The target was a DUF2505 family protein from Nocardia.

Target sequence: MSRSVHHTTPYPYPDELFHRALHSRDYWEQRIREIDGPEAELAAFDITPSGALVTVSTVIPASALPGPAATFRPNGVRYRYSESWSDPADGVARGRMQGQVEGMTISLGADLLVRRTDAGCEFSMSGSIEARVPLIGRLIEADMGKTFTSTAAAIDEFTMKWLENAA

Starting minibinder sequence: HDDDDDDDDDDDDDEVARLVAALIAFILELAAVRGLDKEETAETLRELIERFPNGQVTPDELREALNYAFVFFFLFFHFRFRRHHH

The two are predicted to dock like this:
Amino acid sequence: MSRSVHHTTPYPYPDELFHRALHSRDYWEQRIREIDGPEAELAAFDITPSGALVTVSTVIPASALPGPAATFRPNGVRYRYSESWSDPADGVARGRMQGQVEGMTISLGADLLVRRTDAGCEFSMSGSIEARVPLIGRLIEADMGKTFTSTAAAIDEFTMKWLENAA
Amino acid sequence: HDDDDDDDDDDDDDEVARLVAALIAFILELAAVRGLDKEETAETLRELIERFPNGQVTPDELREALNYAFVFFFLFFHFRFRRHHH
Repeated sequence: MSRSVHHTTPYPYPDELFHRALHSRDYWEQRIREIDGPEAELAAFDITPSGALVTVSTVIPASALPGPAATFRPNGVRYRYSESWSDPADGVARGRMQGQVEGMTISLGADLLVRRTDAGCEFSMSGSIEARVPLIGRLIEADMGKTFTSTAAAIDEFTMKWLENAA
Repeated sequence: HDDDDDDDDDDDDDEVARLVAALIAFILELAAVRGLDKEETAETLRELIERFPNGQVTPDELREALNYAFVFFFLFFHFRFRRHHH
């Protein structure tokens, strides 16, 4: 049982600039600061002949949780995600994103695509959310779908500013 | 044998009631703040309200549900809290 999510954004920048950003450690370090918070760190950044692999890890400390949440998570919340990207071929590059909260049965993953277009490029995400949680799993999946979209939009906004400065 | 329910006393029944109340309150807060899906919210609350008096929810289920609800809320809040201005 899972909830499908989709997100598509046209970029008025060449796909080559998009890929240059994905291969820049500085892009990821600034992105995680903007998107993932002050405790986030770039746990891995590997450029290989076949592409890029990025891993982000963060902890939301218990002191940052509201009182009821801190009762259930006295050590805070640990969260990790990875993004991998293949090198582009024929105006198309493919990636994969997978995110997990440690100790929880939430699955969040997406296939990523950047495709060259006449006006620049198009970024798309296609994935699924599954929360195997008693009583509220469907509600969590529905809300994570909205969160997925808003987070993807925030990443787009950051990335567009980054590409504007690189052009 | 007799592990079925209840060597409990008022404290365990109070714990279940507190956990249900906390879960309902949190769902209502999320719906108000984030605009949760109306049908899923109503269905979730309806099932909780029907199952709780019938003894059809366990403390472990309630704790797990609350744990996920709080973590999920803070994942969303965490992604939004990144407005960093200097």

All structures here were predicted, and every binding outcome was computed from them rather than measured.

Tyrosine in place of the binder's Leu36 disfavored predicted binding. This loop leucine had rested against the target's Leu139 and Asp143. The mutant could not be placed reliably, so crowding by the larger ring was only a possible explanation. The starting design remained the reference, the best design so far.

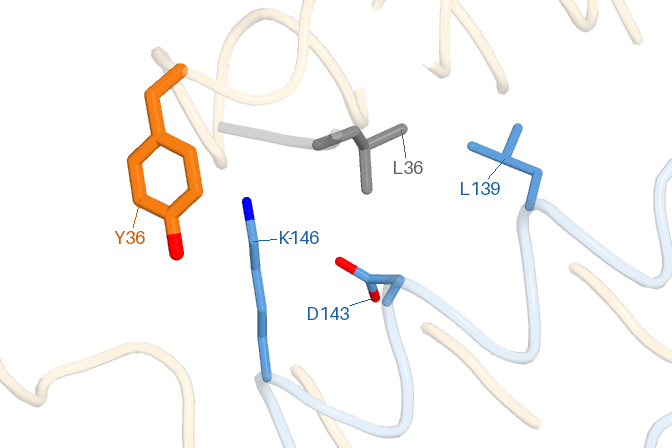
Tyrosine (orange) in place of binder Leu36 (gray), overlaid on the earlier pose, with target Leu139, Asp143 and Lys146 (blue). The close-ups each come from a single predicted structure, whose polar contacts are dashed; the description keeps to bonds found in a majority of the models.

Per the model, glycine in place of Asn67, in binder helix 3, probably boosted affinity. The asparagine's hydrogen bond to target Arg73 and contact with Met104 disappeared, but binder Tyr68 and Val71 now reached the target's Phe72, and binder Glu47 formed a salt bridge with target Arg138. Removing the side chain may have made room for the target's ring. This mutant became the reference.

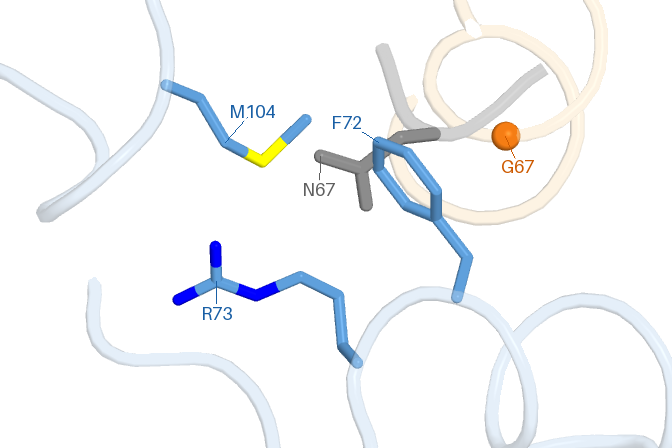
Glycine in place of Asn67, with target Phe72, Arg73 and Met104.

Introducing alanine in place of Val57 and methionine in place of Arg83 was predicted to lower binding. The binder's loop valine had covered target Leu135, which alanine only grazed, while methionine merely brushed target Ile35 and nearby residues. Binder Glu47 also lost its salt bridge. Thinner hydrophobic cover plausibly contributed, though neither edit was tested alone.

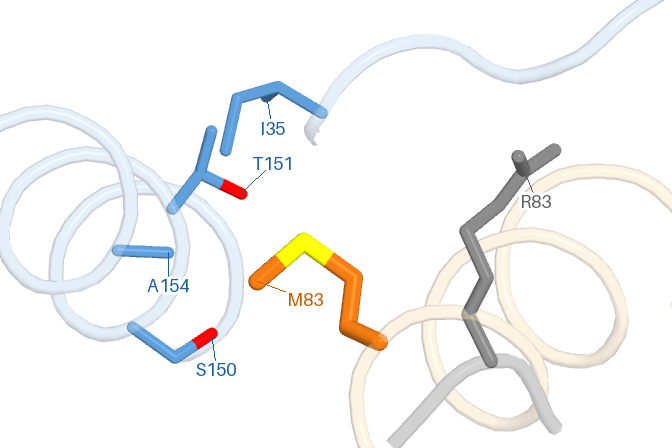
Methionine in place of Arg83, with the old binder overlaid on the new pose beside target Ile35, Ser150, Thr151 and Ala154.

With tyrosine in place of Arg34, aspartate in place of Glu64, arginine in place of Ala65 and alanine in place of Gly67, predicted binding suffered greatly. Binder Arg34 had paired with target Asp143, and binder Ala65 had nestled against target Leu135 and Ile136. No dependable pose emerged, but losing a charge pair and forcing a long, charged side chain into a greasy spot were both likely costs.

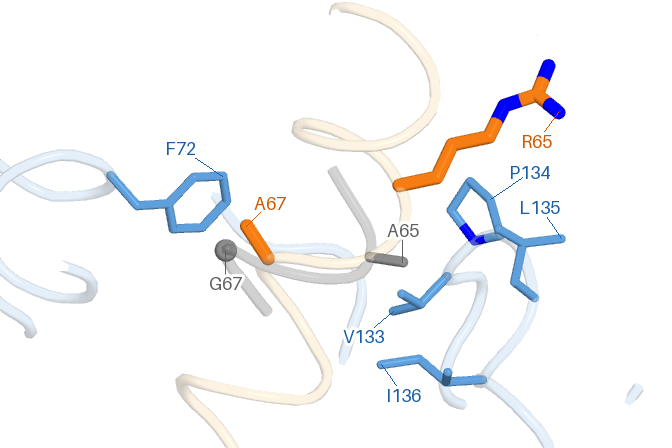
Arginine in place of Ala65 and alanine in place of Gly67, overlaid on the earlier pose, with target Phe72 and Val133 through Ile136.

When tryptophan in place of both Glu40 and Glu61, valine in place of Glu64 and methionine in place of Leu75 entered the reference, modelled binding was severely weakened. Binder Glu40 had formed salt bridges with target Arg3 and Arg138, and the other two glutamates had lain against target Pro134. Two bulky rings may not have fitted, but the pose was too uncertain to tell.

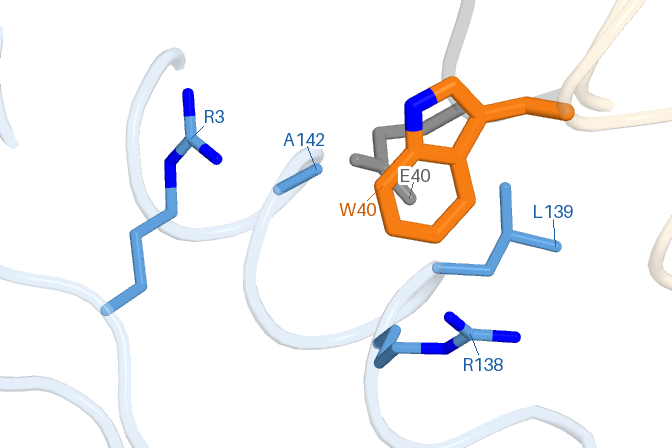
Tryptophan in place of Glu40, with target Arg3, Arg138, Leu139 and Ala142.

Alanine in place of Gly67 and glutamine in place of Arg80, both in binder helix 3, disfavored predicted binding. Alanine met the target's Phe72 while binder Tyr68 and Val71 lost it, suggesting that even a methyl group got in the way. Glutamine gave up the arginine's faint contacts, and binder Glu43 lost its salt bridge to target Arg138.

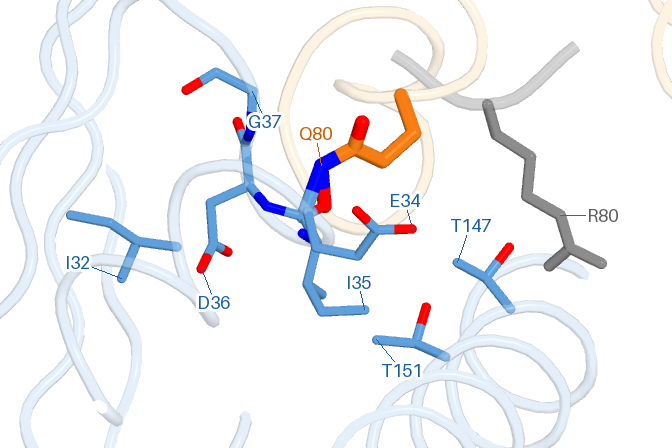
Glutamine in place of Arg80, with target residues including Ile35, Thr147 and Thr151.

According to the model, glutamine in place of Glu47 and valine in place of Ala65 probably lowered affinity a great deal. Neutral glutamine dropped the salt bridge to target Arg138. Valine touched target Pro134, Leu135 and Ile136, but binder Glu61 and Leu62 came off that same loop, as though the branched side chain propped the helix away.

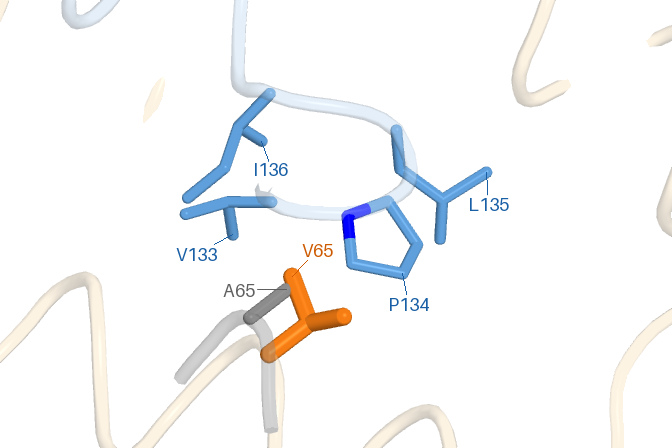
Valine in place of Ala65, with target Val133, Pro134, Leu135 and Ile136.

Introducing glutamate in place of Gly67, aspartate in place of Phe70, arginine in place of His78 and histidine in place of Arg80 lowered computed binding. Binder Tyr68 and Val71 again lost the target's Phe72, and aspartate reached only target Ala69, where the phenyl ring had also covered Pro68. A new salt bridge from the arginine to target Glu39 apparently could not make up the difference.

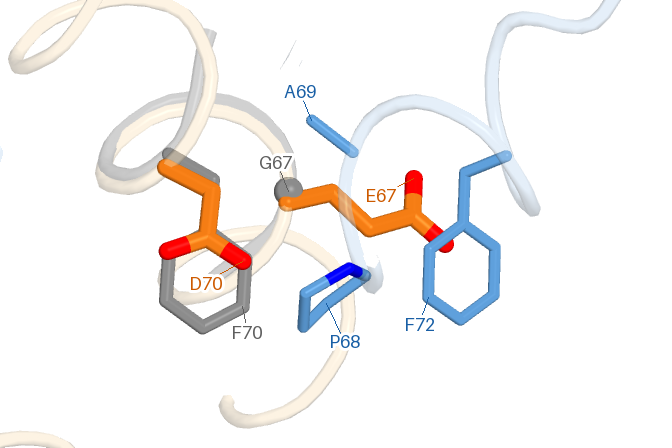
Aspartate in place of Phe70 and glutamate in place of Gly67, with target Pro68, Ala69 and Phe72.

With aspartate in place of Glu43 and lysine in place of Ala69, predicted binding suffered. Aspartate kept the negative charge on binder helix 2 but lost the salt bridge to target Arg138, probably because it was one carbon shorter. Lysine found no steady partner where alanine had grazed target Ile136, and binder Leu48 and Ala65 slipped off target Leu135.

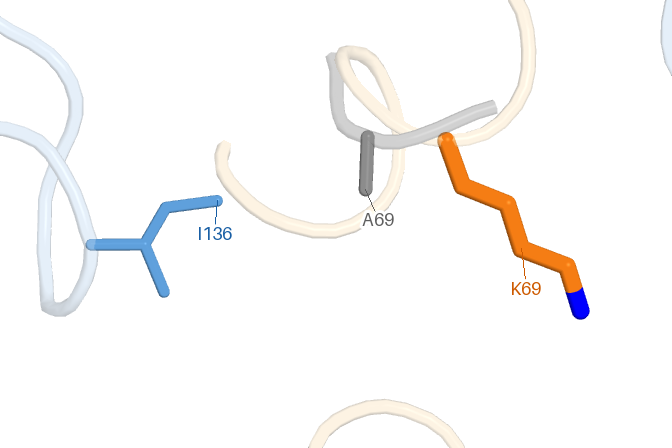
Lysine in place of Ala69, with target Ile136.

When tyrosine in place of Leu30 and valine in place of Glu40 entered the reference, modelled binding improved. The leucine in binder helix 1 had made no lasting contact, whereas tyrosine lay against target Leu139 and hydrogen-bonded to Asp143, a mixed surface suited to a ring with a hydroxyl. Valine surrendered the glutamate's salt bridges but packed against target Arg138 and Leu139. Either edit could have driven the gain, and both passed into the new reference.

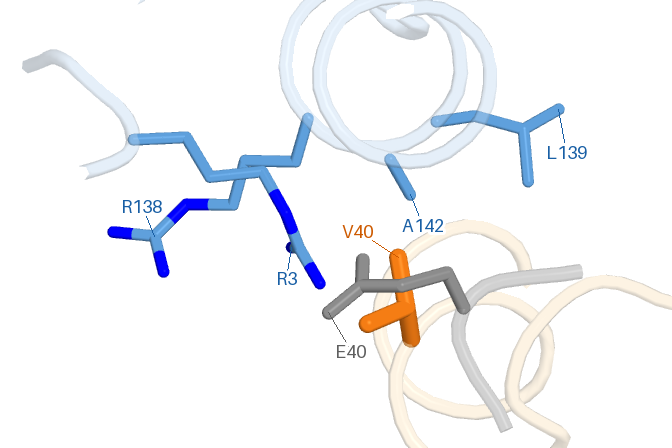
Valine in place of Glu40, with target Arg3, Arg138, Leu139 and Ala142.

Glutamate in place of Val40, serine in place of Leu48, valine in place of Leu75 and tyrosine in place of His78 strongly disfavored predicted binding. The restored glutamate did not recover its salt bridges, and tyrosine lost the histidine's hydrogen bond to target Glu39. Small, polar serine still touched target Leu135 but presumably covered it poorly. Binder Leu23, Ile27 and Tyr30 each lost a hydrophobic contact too.

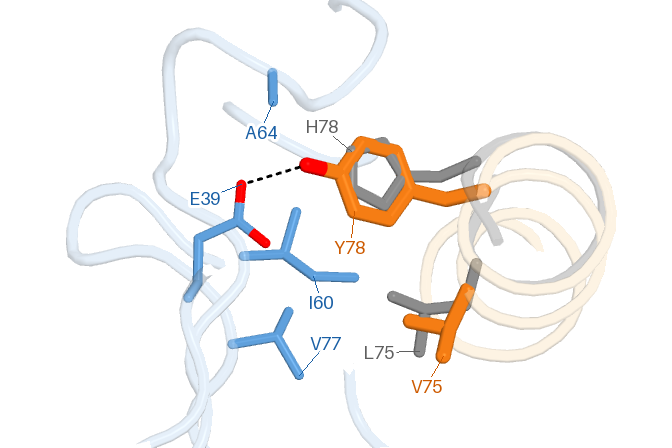
Tyrosine in place of His78 and valine in place of Leu75, with target Glu39, Ile60, Ala64 and Val77.

Per the model, valine in place of Gly67 and leucine in place of Phe79 probably cut affinity sharply. Like alanine and glutamate before it, valine met the target's Phe72 while binder Tyr68 and Val71 lost it, adding to the case for leaving this space empty. Leucine also gave up a faint contact with target Ile60, and binder Val57 left target Leu135.

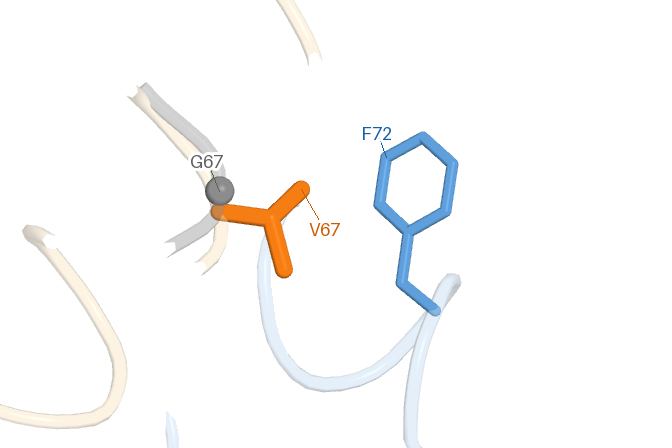
Valine in place of Gly67, with target Phe72.

Introducing alanine in place of Leu23 was predicted to lower binding. From binder helix 1, leucine had reached target Leu135 and Ile136. Alanine held neither, and binder Ile27, one turn along, lost target Ile136 and Leu139. This single edit suggested that the long hydrophobic side chain both covered the target's loop and helped seat its neighbors.

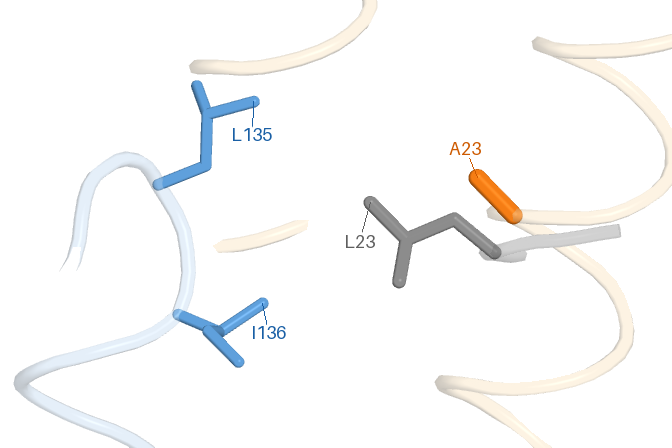
Alanine in place of Leu23, with target Leu135 and Ile136.

With threonine in place of Ala69 and isoleucine in place of Phe74, computed binding suffered. Threonine pressed on target Ile136, and isoleucine kept the ring's contacts with target Leu65 and Pro66, so the edited sites explained little. The cost may have arisen elsewhere: binder Tyr68 and Val71 left the target's Phe72, and binder His78 lost its hydrogen bond to target Glu39.

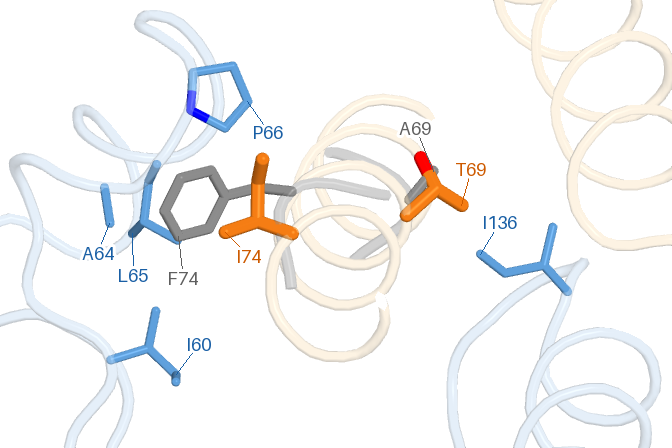
Isoleucine in place of Phe74 and threonine in place of Ala69, with target Ile60, Ala64, Leu65, Pro66 and Ile136.

When arginine in place of Leu36, aspartate in place of Glu61, glutamate in place of Tyr68 and lysine in place of Arg83 entered the reference, modelled binding was greatly weakened. The tyrosine had lain among target Phe72, Met104, Ile106 and Val133 while hydrogen-bonding to Thr105. Glutamate kept only Met104 and Val133, and its salt bridge to target Arg73 seemed a poor trade. In the binder's loop, arginine touched target Lys146 instead of Leu139 and Asp143.

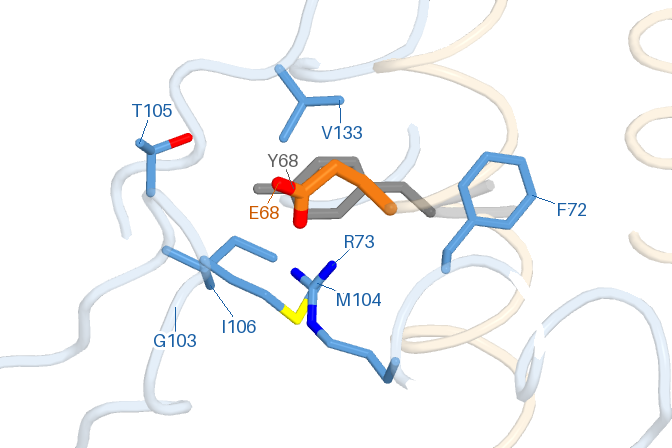
Glutamate in place of Tyr68, with target Phe72, Arg73, Met104, Thr105, Ile106 and Val133.

Valine in place of Thr41, isoleucine in place of Glu64, alanine in place of Phe81 and phenylalanine in place of Arg83 favored predicted binding. Isoleucine offered target Pro134 a nonpolar partner, and phenylalanine reached target Ile35 where arginine had held nothing. Binder position 41 still only grazed target Leu139, and position 81 stayed out of contact. Better hydrophobic matching was a reasonable inference, though no edit was isolated. All four were carried into the new reference.

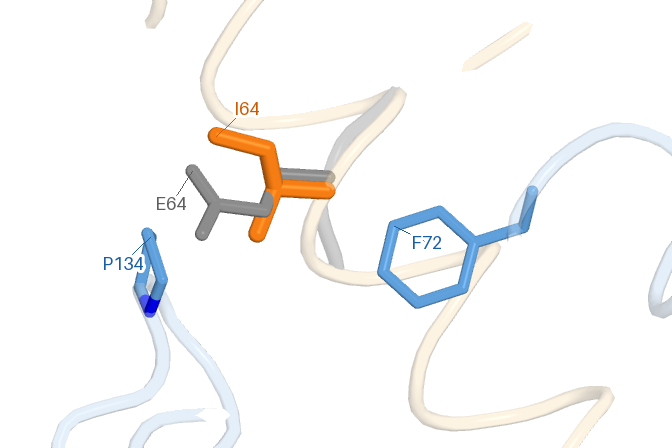
Isoleucine in place of Glu64, with target Phe72 and Pro134.

According to the model, arginine in place of Ala42 and isoleucine in place of Thr44, both in binder helix 2, probably lowered affinity. Arginine found no partner, and isoleucine leaned on target Arg138 and Leu139 where threonine had met Ile136. Binder Val40 lost target Leu139 and binder Phe83 lost target Ile35, perhaps because the extra bulk shifted the fit.

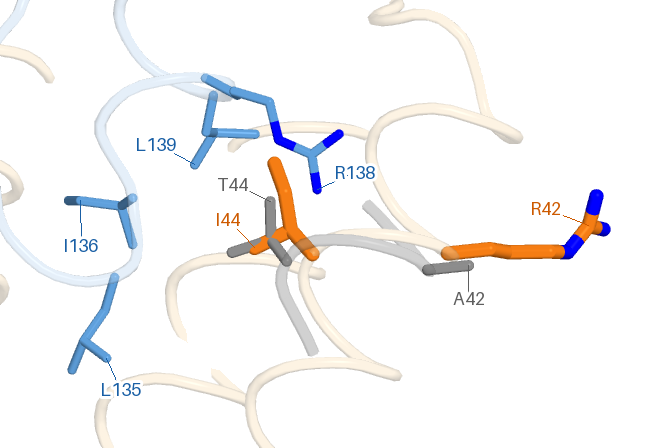
Isoleucine in place of Thr44 and arginine in place of Ala42, with target Leu135, Ile136, Arg138 and Leu139.

Introducing glutamate in place of Leu36, methionine in place of Arg63, serine in place of Ala65 and aspartate in place of Tyr68 lowered computed binding steeply. Glutamate paired with target Lys146 but sat near the like charge of Asp143, while methionine met the target's Phe72. Serine exchanged packing against target Leu135 and Ile136 for a hydrogen bond to the Pro134 backbone. Aspartate, like glutamate earlier, paired with target Arg73 but lost much of the tyrosine's network. The new polar links apparently could not replace what was lost.

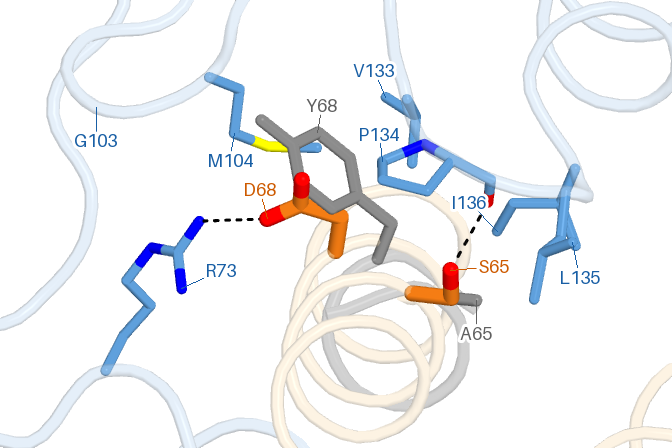
Aspartate in place of Tyr68 and serine in place of Ala65, with target Arg73, Met104 and Val133 through Ile136.

The best design overall carried Tyr30, Val40, Val41, Ile64, Gly67, Ala81 and Phe83. It was predicted to bind far better than the starting design, with a confidently modelled interface.

Final sequence: HDDDDDDDDDDDDDEVARLVAALIAFILEYAAVRGLDKEVVAETLRELIERFPNGQVTPDELRIALGYAFVFFFLFFHFRARFHHH

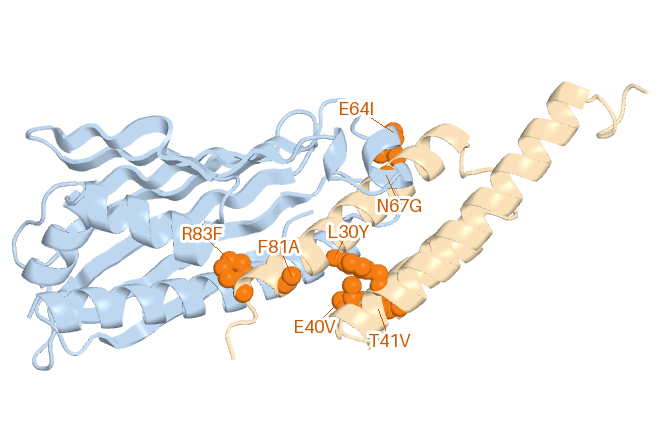
The final complex, with the target in pale blue, the binder in pale orange and side chains that differ from the start as orange spheres.

The predictions favored a binder that wrapped the target's Pro134, Leu135, Ile136 and Leu139 in nonpolar side chains. Binder Leu23, Ile27, Leu36, Val40, Leu48, Val57, Leu62 and Ile64 supplied that cover, with a small alanine at 65. They also favored glycine at binder position 67, which appeared to let Tyr68 and Val71 reach the target's Phe72, and tyrosine at 68, whose packing and hydrogen bonds suited target Met104, Thr105 and Ile106. Further hydrophobic contact came from the binder's phenylalanines at 70, 72, 74, 79 and 83. Around this core, the preferred design matched binder Tyr30 and Arg34 to target Asp143, binder Glu43 to target Arg138, and binder His78 and Arg82 to target Glu39.

Single edits argued against shortening binder Leu23 to alanine or putting tyrosine at 36. Combined edits, where blame was less certain, argued against a side chain at 67, anything larger than alanine at 65 or 69, an acid at 68, and a charge at 36. Mutants that gained a salt bridge while giving up aromatic packing were consistently predicted to bind worse.